# Shaping an antibody against the small subunit of exodeoxyribonuclease 7

The surface this antibody Fv covers is formed by two helices and the loop between them, and it mixes charged side chains with nonpolar patches. It belongs to the small subunit of exodeoxyribonuclease 7 from Syntrophomonadaceae.

Target sequence: MENINFELALKRLEDIVSLIEKGQLDLDESIKLFEEGMKLSVFCQTELEKADNKIKLLLADEETGELKIISQD

Starting heavy and light chains: VH: EVQLVESGGGLVQPGGSLRLSCAASGYTFSDYPIHWVRQAPGKGLEWVGYNNPQVDFSNYNEKFKGRFTISSDKSKNTAYLQMNSLRAEDTAVYYCSRLDRETGFDYWGQGTLVTVSS VL: DIQMTQSPSSLSASVGDRVTITCRASQAIRSFLAWYQQKPGKAPKLLIYSASSLQTGVPSRFSGSGSGTDFTLTISSLQPEDFATYYCQEYNPISSTFGQGTKVEIK

Here is the predicted structure of the unmutated complex.
Amino acid sequence: MENINFELALKRLEDIVSLIEKGQLDLDESIKLFEEGMKLSVFCQTELEKADNKIKLLLADEETGELKIISQD
Amino acid sequence: EVQLVESGGGLVQPGGSLRLSCAASGYTFSDYPIHWVRQAPGKGLEWVGYNNPQVDFSNYNEKFKGRFTISSDKSKNTAYLQMNSLRAEDTAVYYCSRLDRETGFDYWGQGTLVTVSS
Amino acid sequence: DIQMTQSPSSLSASVGDRVTITCRASQAIRSFLAWYQQKPGKAPKLLIYSASSLQTGVPSRFSGSGSGTDFTLTISSLQPEDFATYYCQEYNPISSTFGQGTKVEIK
Repeated sequence: MENINFELALKRLEDIVSLIEKGQLDLDESIKLFEEGMKLSVFCQTELEKADNKIKLLLADEETGELKIISQD
Repeated sequence: EVQLVESGGGLVQPGGSLRLSCAASGYTFSDYPIHWVRQAPGKGLEWVGYNNPQVDFSNYNEKFKGRFTISSDKSKNTAYLQMNSLRAEDTAVYYCSRLDRETGFDYWGQGTLVTVSS
Repeated sequence: DIQMTQSPSSLSASVGDRVTITCRASQAIRSFLAWYQQKPGKAPKLLIYSASSLQTGVPSRFSGSGSGTDFTLTISSLQPEDFATYYCQEYNPISSTFGQGTKVEIK
């Protein structure tokens, strides 16, 4: 998983939250903003789960069956 | 080398439909929302809407809601503008552009002309 | 809805002139304000982003300033290739609004 995709999604989510906090949007626009924000939150969660599962697969694929967290240095 | 190329413009009768394509290359397509902007002859720029390919979410200028649909296909690095129930006032050059959250619409396609007349 | 109003709608100028175009937002915006140049038959070209940042490859005679509701594009010494229409734009994450344009013509 590329950190760039996750970071860009988080930044867009932050921008969306900032627009909602300013209170300058009408209700319909605020709802649309919230809808995309929820989708971005799900995307971010899914990308974290993909990265975690990839690490687990790499560790479980070893011949000894030994589990290691490669990215924990 | 970011490139955006629109296609699919042409002559169509009032009430007709047309689908425009915006083919993207030279960057990671899903990282940037694709916006559609139109310009009627002799007029200014008018925002139509966008699709965020990362989450397949679209939003529109309220003026076009119900008639226009914006979508994308990540496997083809292409965004689409489906226009239905076309009217003479929809005659314009249609541009696509990507949104960079810091620099705005930094790259534009060359535009594709849609002419709605009988 | 935010409206973006440009002033003037058009102007005539000579090569070497200093040109100033203003853009006013109907309510305060963050500094995500861009300026574009458009020549007949061509797509808009980004000049300035974040109100005052010069896009790569754009000559330094172009500059932008302002914040809140009032923004300015300045061309310090007009060149023959600068005769074009200029647009300001507010770019937020889910929508965009353009000014109506300012046409810069040869005097």

Every structure and change in binding described here comes from a computer model judging predicted interfaces, and none is measured. Residues are numbered sequentially along each chain, without a standard antibody scheme. Each round makes replacements in the parent, the best design up to that point.

## Heavy CDR-H2 and the CDR3 loops

What happens when heavy F57->N is combined with light P93->K? F57, in CDR-H2, lies against target K32, E35, E36 and K39. P93, in CDR-L3, touches target D15 and L19 while its backbone hydrogen-bonds to target R12.

The modelled interaction gets weaker, and the variant cannot be placed reliably. Asparagine offers less surface than a ring, and lysine frees a backbone that proline held rigid. Either could be responsible.

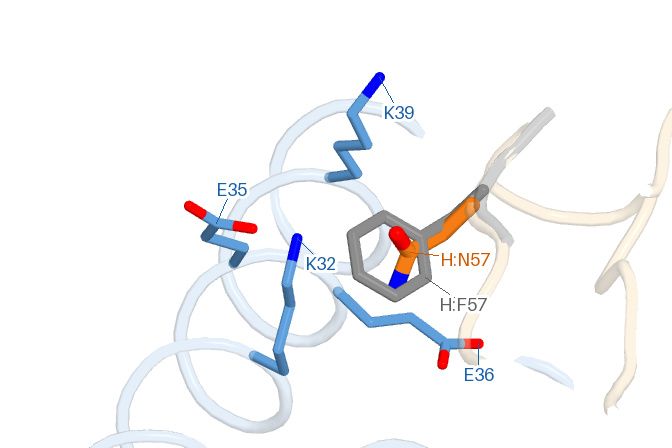
Heavy F57->N is overlaid on the parent's pose beside target K32, E35, E36 and K39, with the old side chain gray, the new one orange and target residues blue. In every panel, a dashed line is a polar contact in that particular model; some don't hold up in repeat predictions, and the text doesn't count them.

Can lysine stand in for arginine, as in heavy R101->K with light R30->K? R101, in CDR-H3, rests on target K11 and forms a salt bridge with target D15. R30, in CDR-L1, only grazes target K22.

The pair comes out behind in the prediction, with its position uncertain. Both charges are preserved, so arginine's reach or its broad hydrogen-bonding tip may matter at one or both sites.

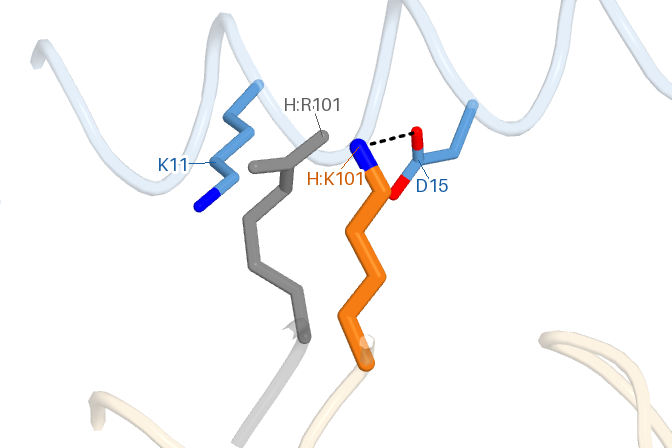
Heavy R101->K is shown with target K11 and D15.

How do the smaller side chains of heavy Q54->S and heavy F57->L fare? Q54, in CDR-H2, touches target F43 and hydrogen-bonds to the backbone of target N5, while F57 covers the stretch from target K32 to K39.

Predicted binding is about the same, and the parent stays. The model gives no dependable pose. Perhaps neither original side chain is essential, though opposing effects could also cancel.

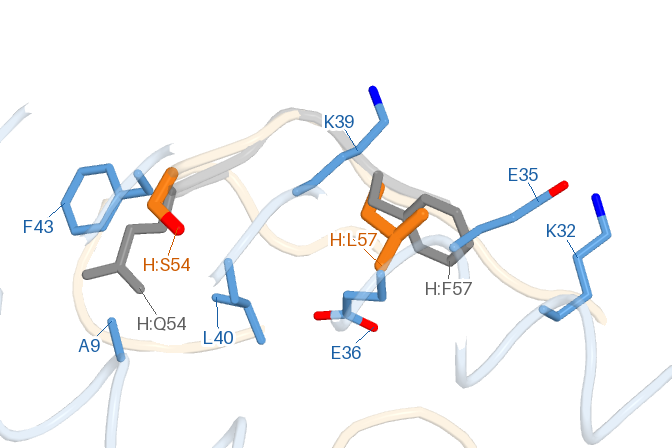
Heavy F57->L and Q54->S are overlaid on the parent's pose near target A9, K32, E35, E36, K39, L40 and F43.

What about aromatic rings, through heavy R101->F and light P93->F? The arginine pairs with target D15, and the proline sits against that same aspartate and target L19.

The calculation disfavors the combination and leaves its contacts unresolved. Phenylalanine cannot form a salt bridge, and a ring at light 93 may crowd the helix, but their effects cannot be separated.

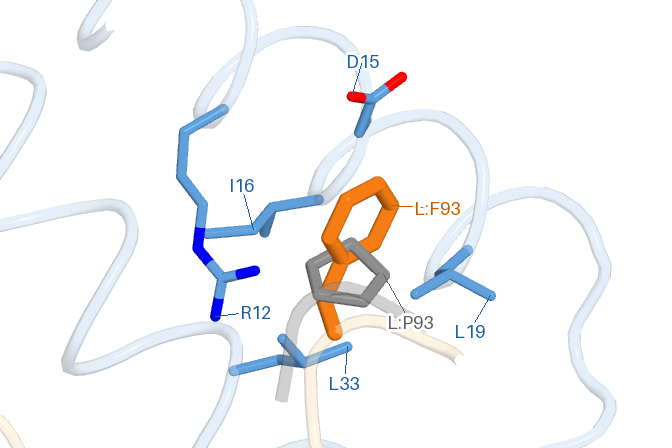
Light P93->F is shown among target R12, D15, I16, L19 and L33.

What does heavy R101->Y do alone? Tyrosine brings a ring and a hydroxyl to the place where arginine meets target K11 and D15.

It is predicted to impair binding, and no trustworthy pose emerges. This time the loss belongs to one position. A neutral hydroxyl is probably a poor substitute for a positive charge beside the aspartate.

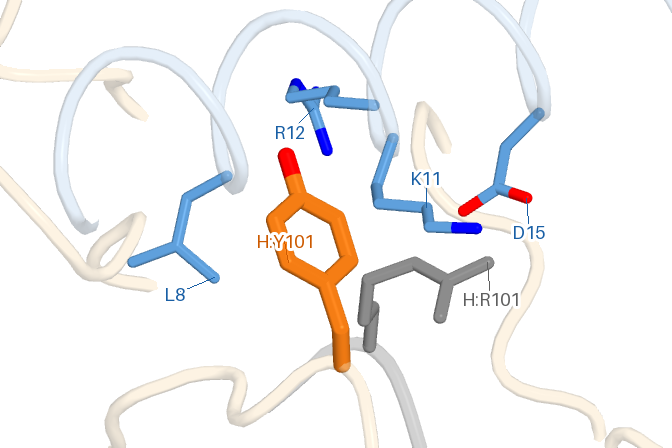
Heavy R101->Y is overlaid on the parent's pose with target L8, K11, R12 and D15.

Does heavy Y50->S make a difference? This CDR-H2 tyrosine hydrogen-bonds to target R12 and E36, one on each helix, and also leans against E36.

The modelled interaction weakens, with no settled placement. Serine keeps a hydroxyl but holds it much nearer the backbone, probably too far from those partners.

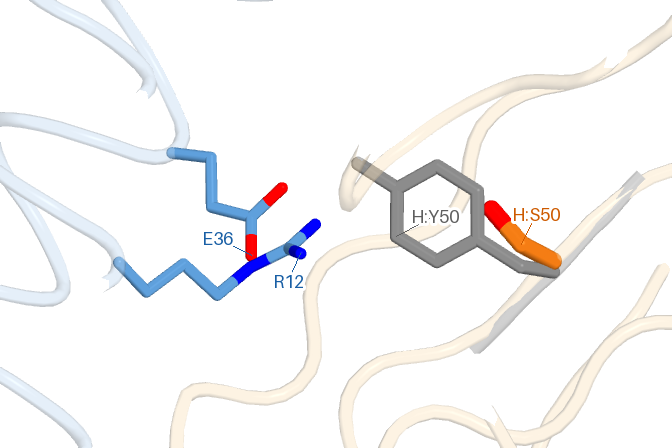
Heavy Y50->S is overlaid on the parent's pose with target R12 and E36.

How does heavy R101->Q work together with light Y91->F? The first puts an amide in place of the arginine that pairs with target D15. The second removes a hydroxyl from a CDR-L3 residue with no persistent target contact.

This variant falls behind in the prediction, and its pose is unclear. The missing charge is a plausible cause, although Y91 might support its loop from within.

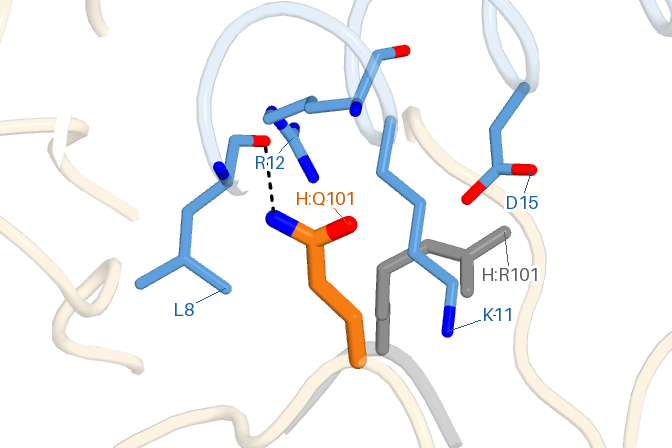
Heavy R101->Q is shown with target L8, K11, R12 and D15.

And what if heavy R101->Y is joined by light N92->I? The arginine contacts target K11 and D15, while N92, in CDR-L3, touches target L19.

The calculation disfavors the pair and cannot place it with confidence. Isoleucine might seem a natural neighbor for leucine, but it does not make up for a tyrosine already disfavored alone. Its own effect remains unknown.

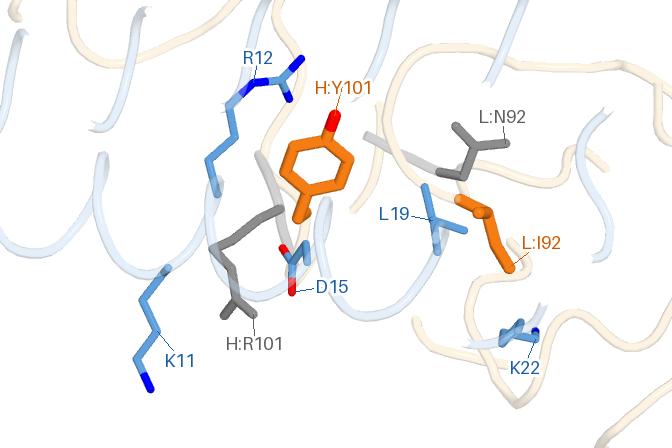
Heavy R101->Y and light N92->I are overlaid on the parent's pose near target K11, R12, D15, L19 and K22.

## The start of the first helix and the charged center

What follows from heavy T28->A and heavy D31->N, both in CDR-H1? T28 just brushes target N5, and D31 rests against target N5 and L8.

The modelled interaction gets stronger, and this design becomes the parent. N31 keeps the same neighbors and adds a hydrogen bond to N5, while A28 makes no lasting contact. An amide can both donate and accept hydrogen bonds, which may suit this uncharged spot, though the alanine could also contribute.

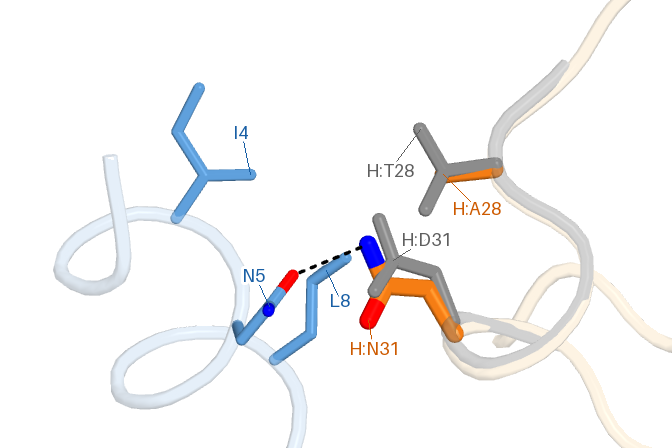
Heavy D31->N and T28->A are shown with target I4, N5 and L8.

How does a larger ring behave, in heavy Y50->W? The tyrosine it replaces links target R12 and E36 through hydrogen bonds.

The variant comes out far behind in the prediction and lacks a reliable pose. Tryptophan is bulkier and has no hydroxyl. Taken with the serine result, this suggests that the site needs a hydroxyl held at tyrosine's distance.

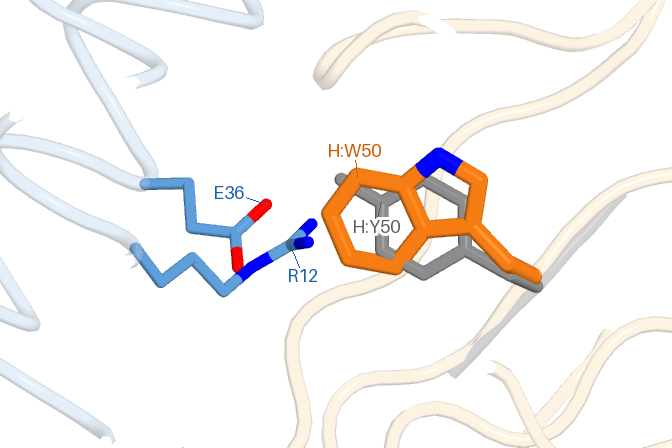
Heavy Y50->W is overlaid on the parent's pose beside target R12 and E36.

What comes of heavy N31->I with heavy R101->N? N31 hydrogen-bonds to target N5 and touches target L8, and R101 bridges to target D15.

Together they are predicted to impair binding severely, and the arrangement of the complex is uncertain. Isoleucine's side chain cannot hydrogen-bond, and asparagine is short and neutral, so two polar attachments are probably lost at once.

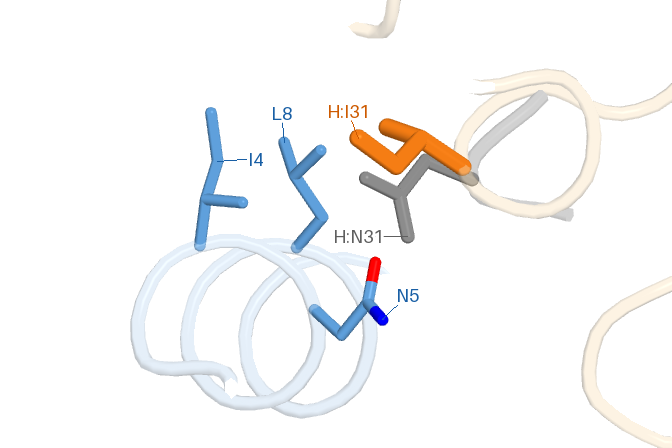
Heavy N31->I is shown with target I4, N5 and L8.

What happens when heavy R101->K is paired with light P93->F? Both original residues contact target D15, and the proline also meets target R12 and L19.

The calculation strongly disfavors the pair, offering no firm pose. Retaining a positive charge is not enough here. Lysine's different geometry, the loss of proline's compact shape, or both could account for it.

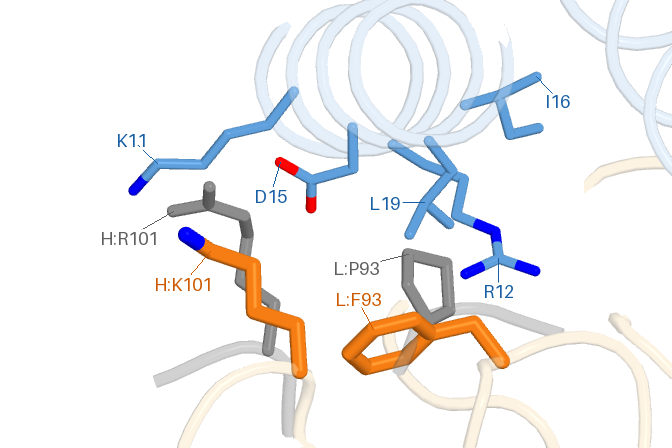
Light P93->F and heavy R101->K are shown with target K11, R12, D15, I16 and L19.

## The patch around target F43

How do heavy Q54->L and light S95->G fare? In the current parent, Q54 simply lies against target F43. S95, in CDR-L3, has no steady contact with the target.

They come out ahead in the prediction, and both are carried forward. L54 touches target I4 and A9 as well as F43, a nonpolar cluster that plausibly suits leucine better than an amide. G95 makes no stable contact either, but an effect through loop flexibility cannot be excluded.

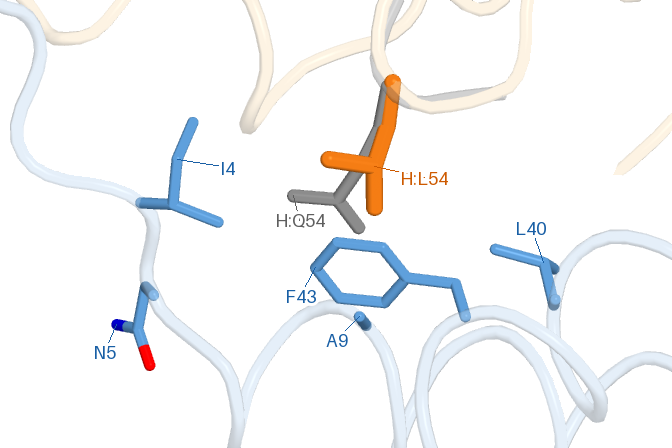
Heavy Q54->L is shown with target I4, N5, A9, L40 and F43.

What about heavy L54->W with heavy L99->Q? L54 sits against target I4, A9 and F43, while L99, in CDR-H3, makes only glancing contact with target R12.

The modelled interaction gets much weaker. W54 leaves I4 and spreads across target L8, A9, R12, L40 and F43, and Q99 still only skims R12. These contacts do not explain the loss. The ring may crowd the R12 region, or glutamine may unsettle the antibody's own packing.

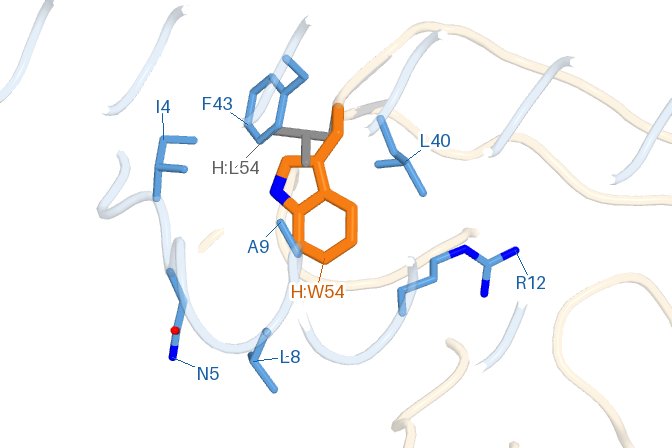
Heavy L54->W is shown with target I4, N5, L8, A9, R12, L40 and F43.

## Around target K32 and D15

What does heavy N59->Y do? This asparagine in CDR-H2 touches target K32 on the second helix.

The replacement is predicted to improve binding and joins the parent. Y59 keeps K32 and reaches target L33, probably because its ring can cover both the lysine's hydrocarbon stem and the leucine. Contacts also appear elsewhere: light Q27 touches and hydrogen-bonds to target Q24, and light N92 hydrogen-bonds to target D15. The whole Fv may have settled a little differently.

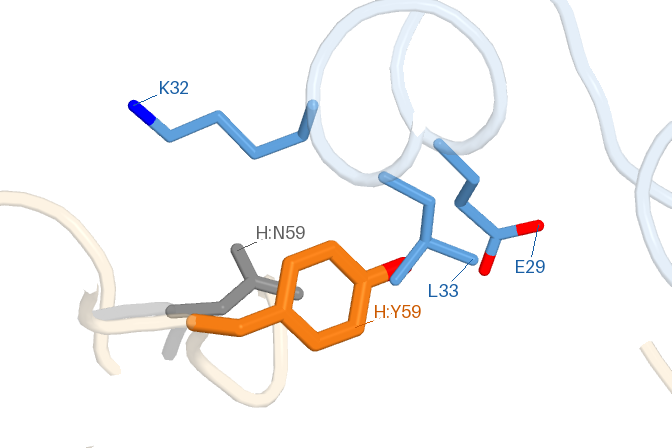
Heavy N59->Y is shown with target E29, K32 and L33.

How does heavy N52->Q combine with light N92->F? N52, in CDR-H2, hydrogen-bonds to target E36, and N92 now lies against target D15 and hydrogen-bonds to it.

The pair is heavily disfavored by the calculation, with no convincing pose. Glutamine's extra length may misplace its amide, and phenylalanine offers the aspartate no side-chain hydrogen bond. Either or both may matter.

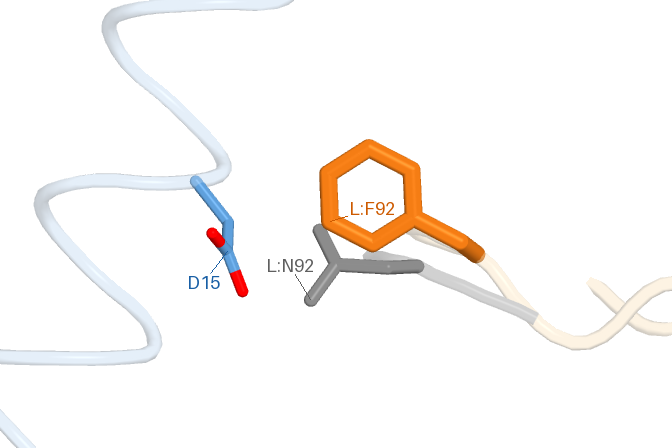
Light N92->F is shown beside target D15.

## What this target asks of a binder

The best design overall is the one from the heavy N59->Y round, which also carries heavy T28->A, D31->N and Q54->L and light S95->G. It comes out far ahead of the start in the prediction, although its modelled interface is only moderately certain.

Its heavy and light sequences: VH: EVQLVESGGGLVQPGGSLRLSCAASGYAFSNYPIHWVRQAPGKGLEWVGYNNPLVDFSYYNEKFKGRFTISSDKSKNTAYLQMNSLRAEDTAVYYCSRLDRETGFDYWGQGTLVTVSS VL: DIQMTQSPSSLSASVGDRVTITCRASQAIRSFLAWYQQKPGKAPKLLIYSASSLQTGVPSRFSGSGSGTDFTLTISSLQPEDFATYYCQEYNPIGSTFGQGTKVEIK

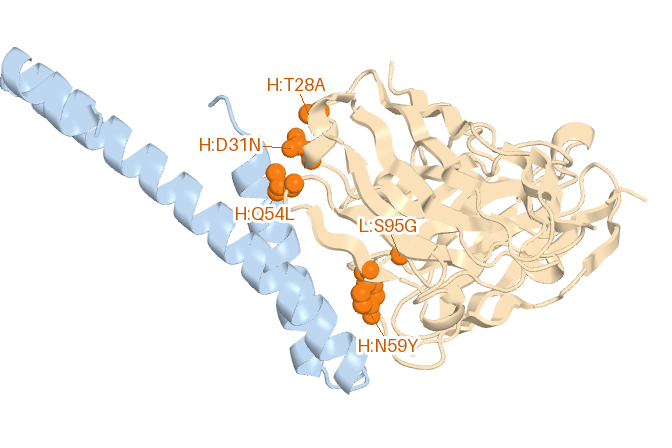
The whole final complex is shown with the target pale blue, the binder pale orange and the side chains that differ from the start as orange spheres.

The predictions favor precise polar partners at the charged center. Target D15 forms salt bridges with heavy R101 and light R30 and a hydrogen bond with light N92. Target R12 meets heavy Y50 and the backbone of light P93, while target E36 hydrogen-bonds to heavy Y50 and N52. The clearest evidence is for arginine at heavy 101 and tyrosine at heavy 50, where replacements were tested alone.

Around that center, the favored design has an amide at heavy 31 for target N5 and a medium-sized nonpolar side chain at heavy 54 for target A9 and F43. A ring at heavy 59 covers target K32 and L33, and it is the only gain traced to a single replacement. Heavy V55 and F57 and light I94 supply further packing, though heavy 57 may tolerate leucine.

The calculations argue against shrinking or enlarging heavy Y50 and against giving up heavy R101, even for lysine. From paired replacements only, they also caution against bulky residues at light 93, nonpolar ones at light 92 or heavy 31, glutamine at heavy 52, and tryptophan at heavy 54 together with glutamine at heavy 99. Overall, they favor keeping the polar center intact and fitting the side chains around it to their neighbors.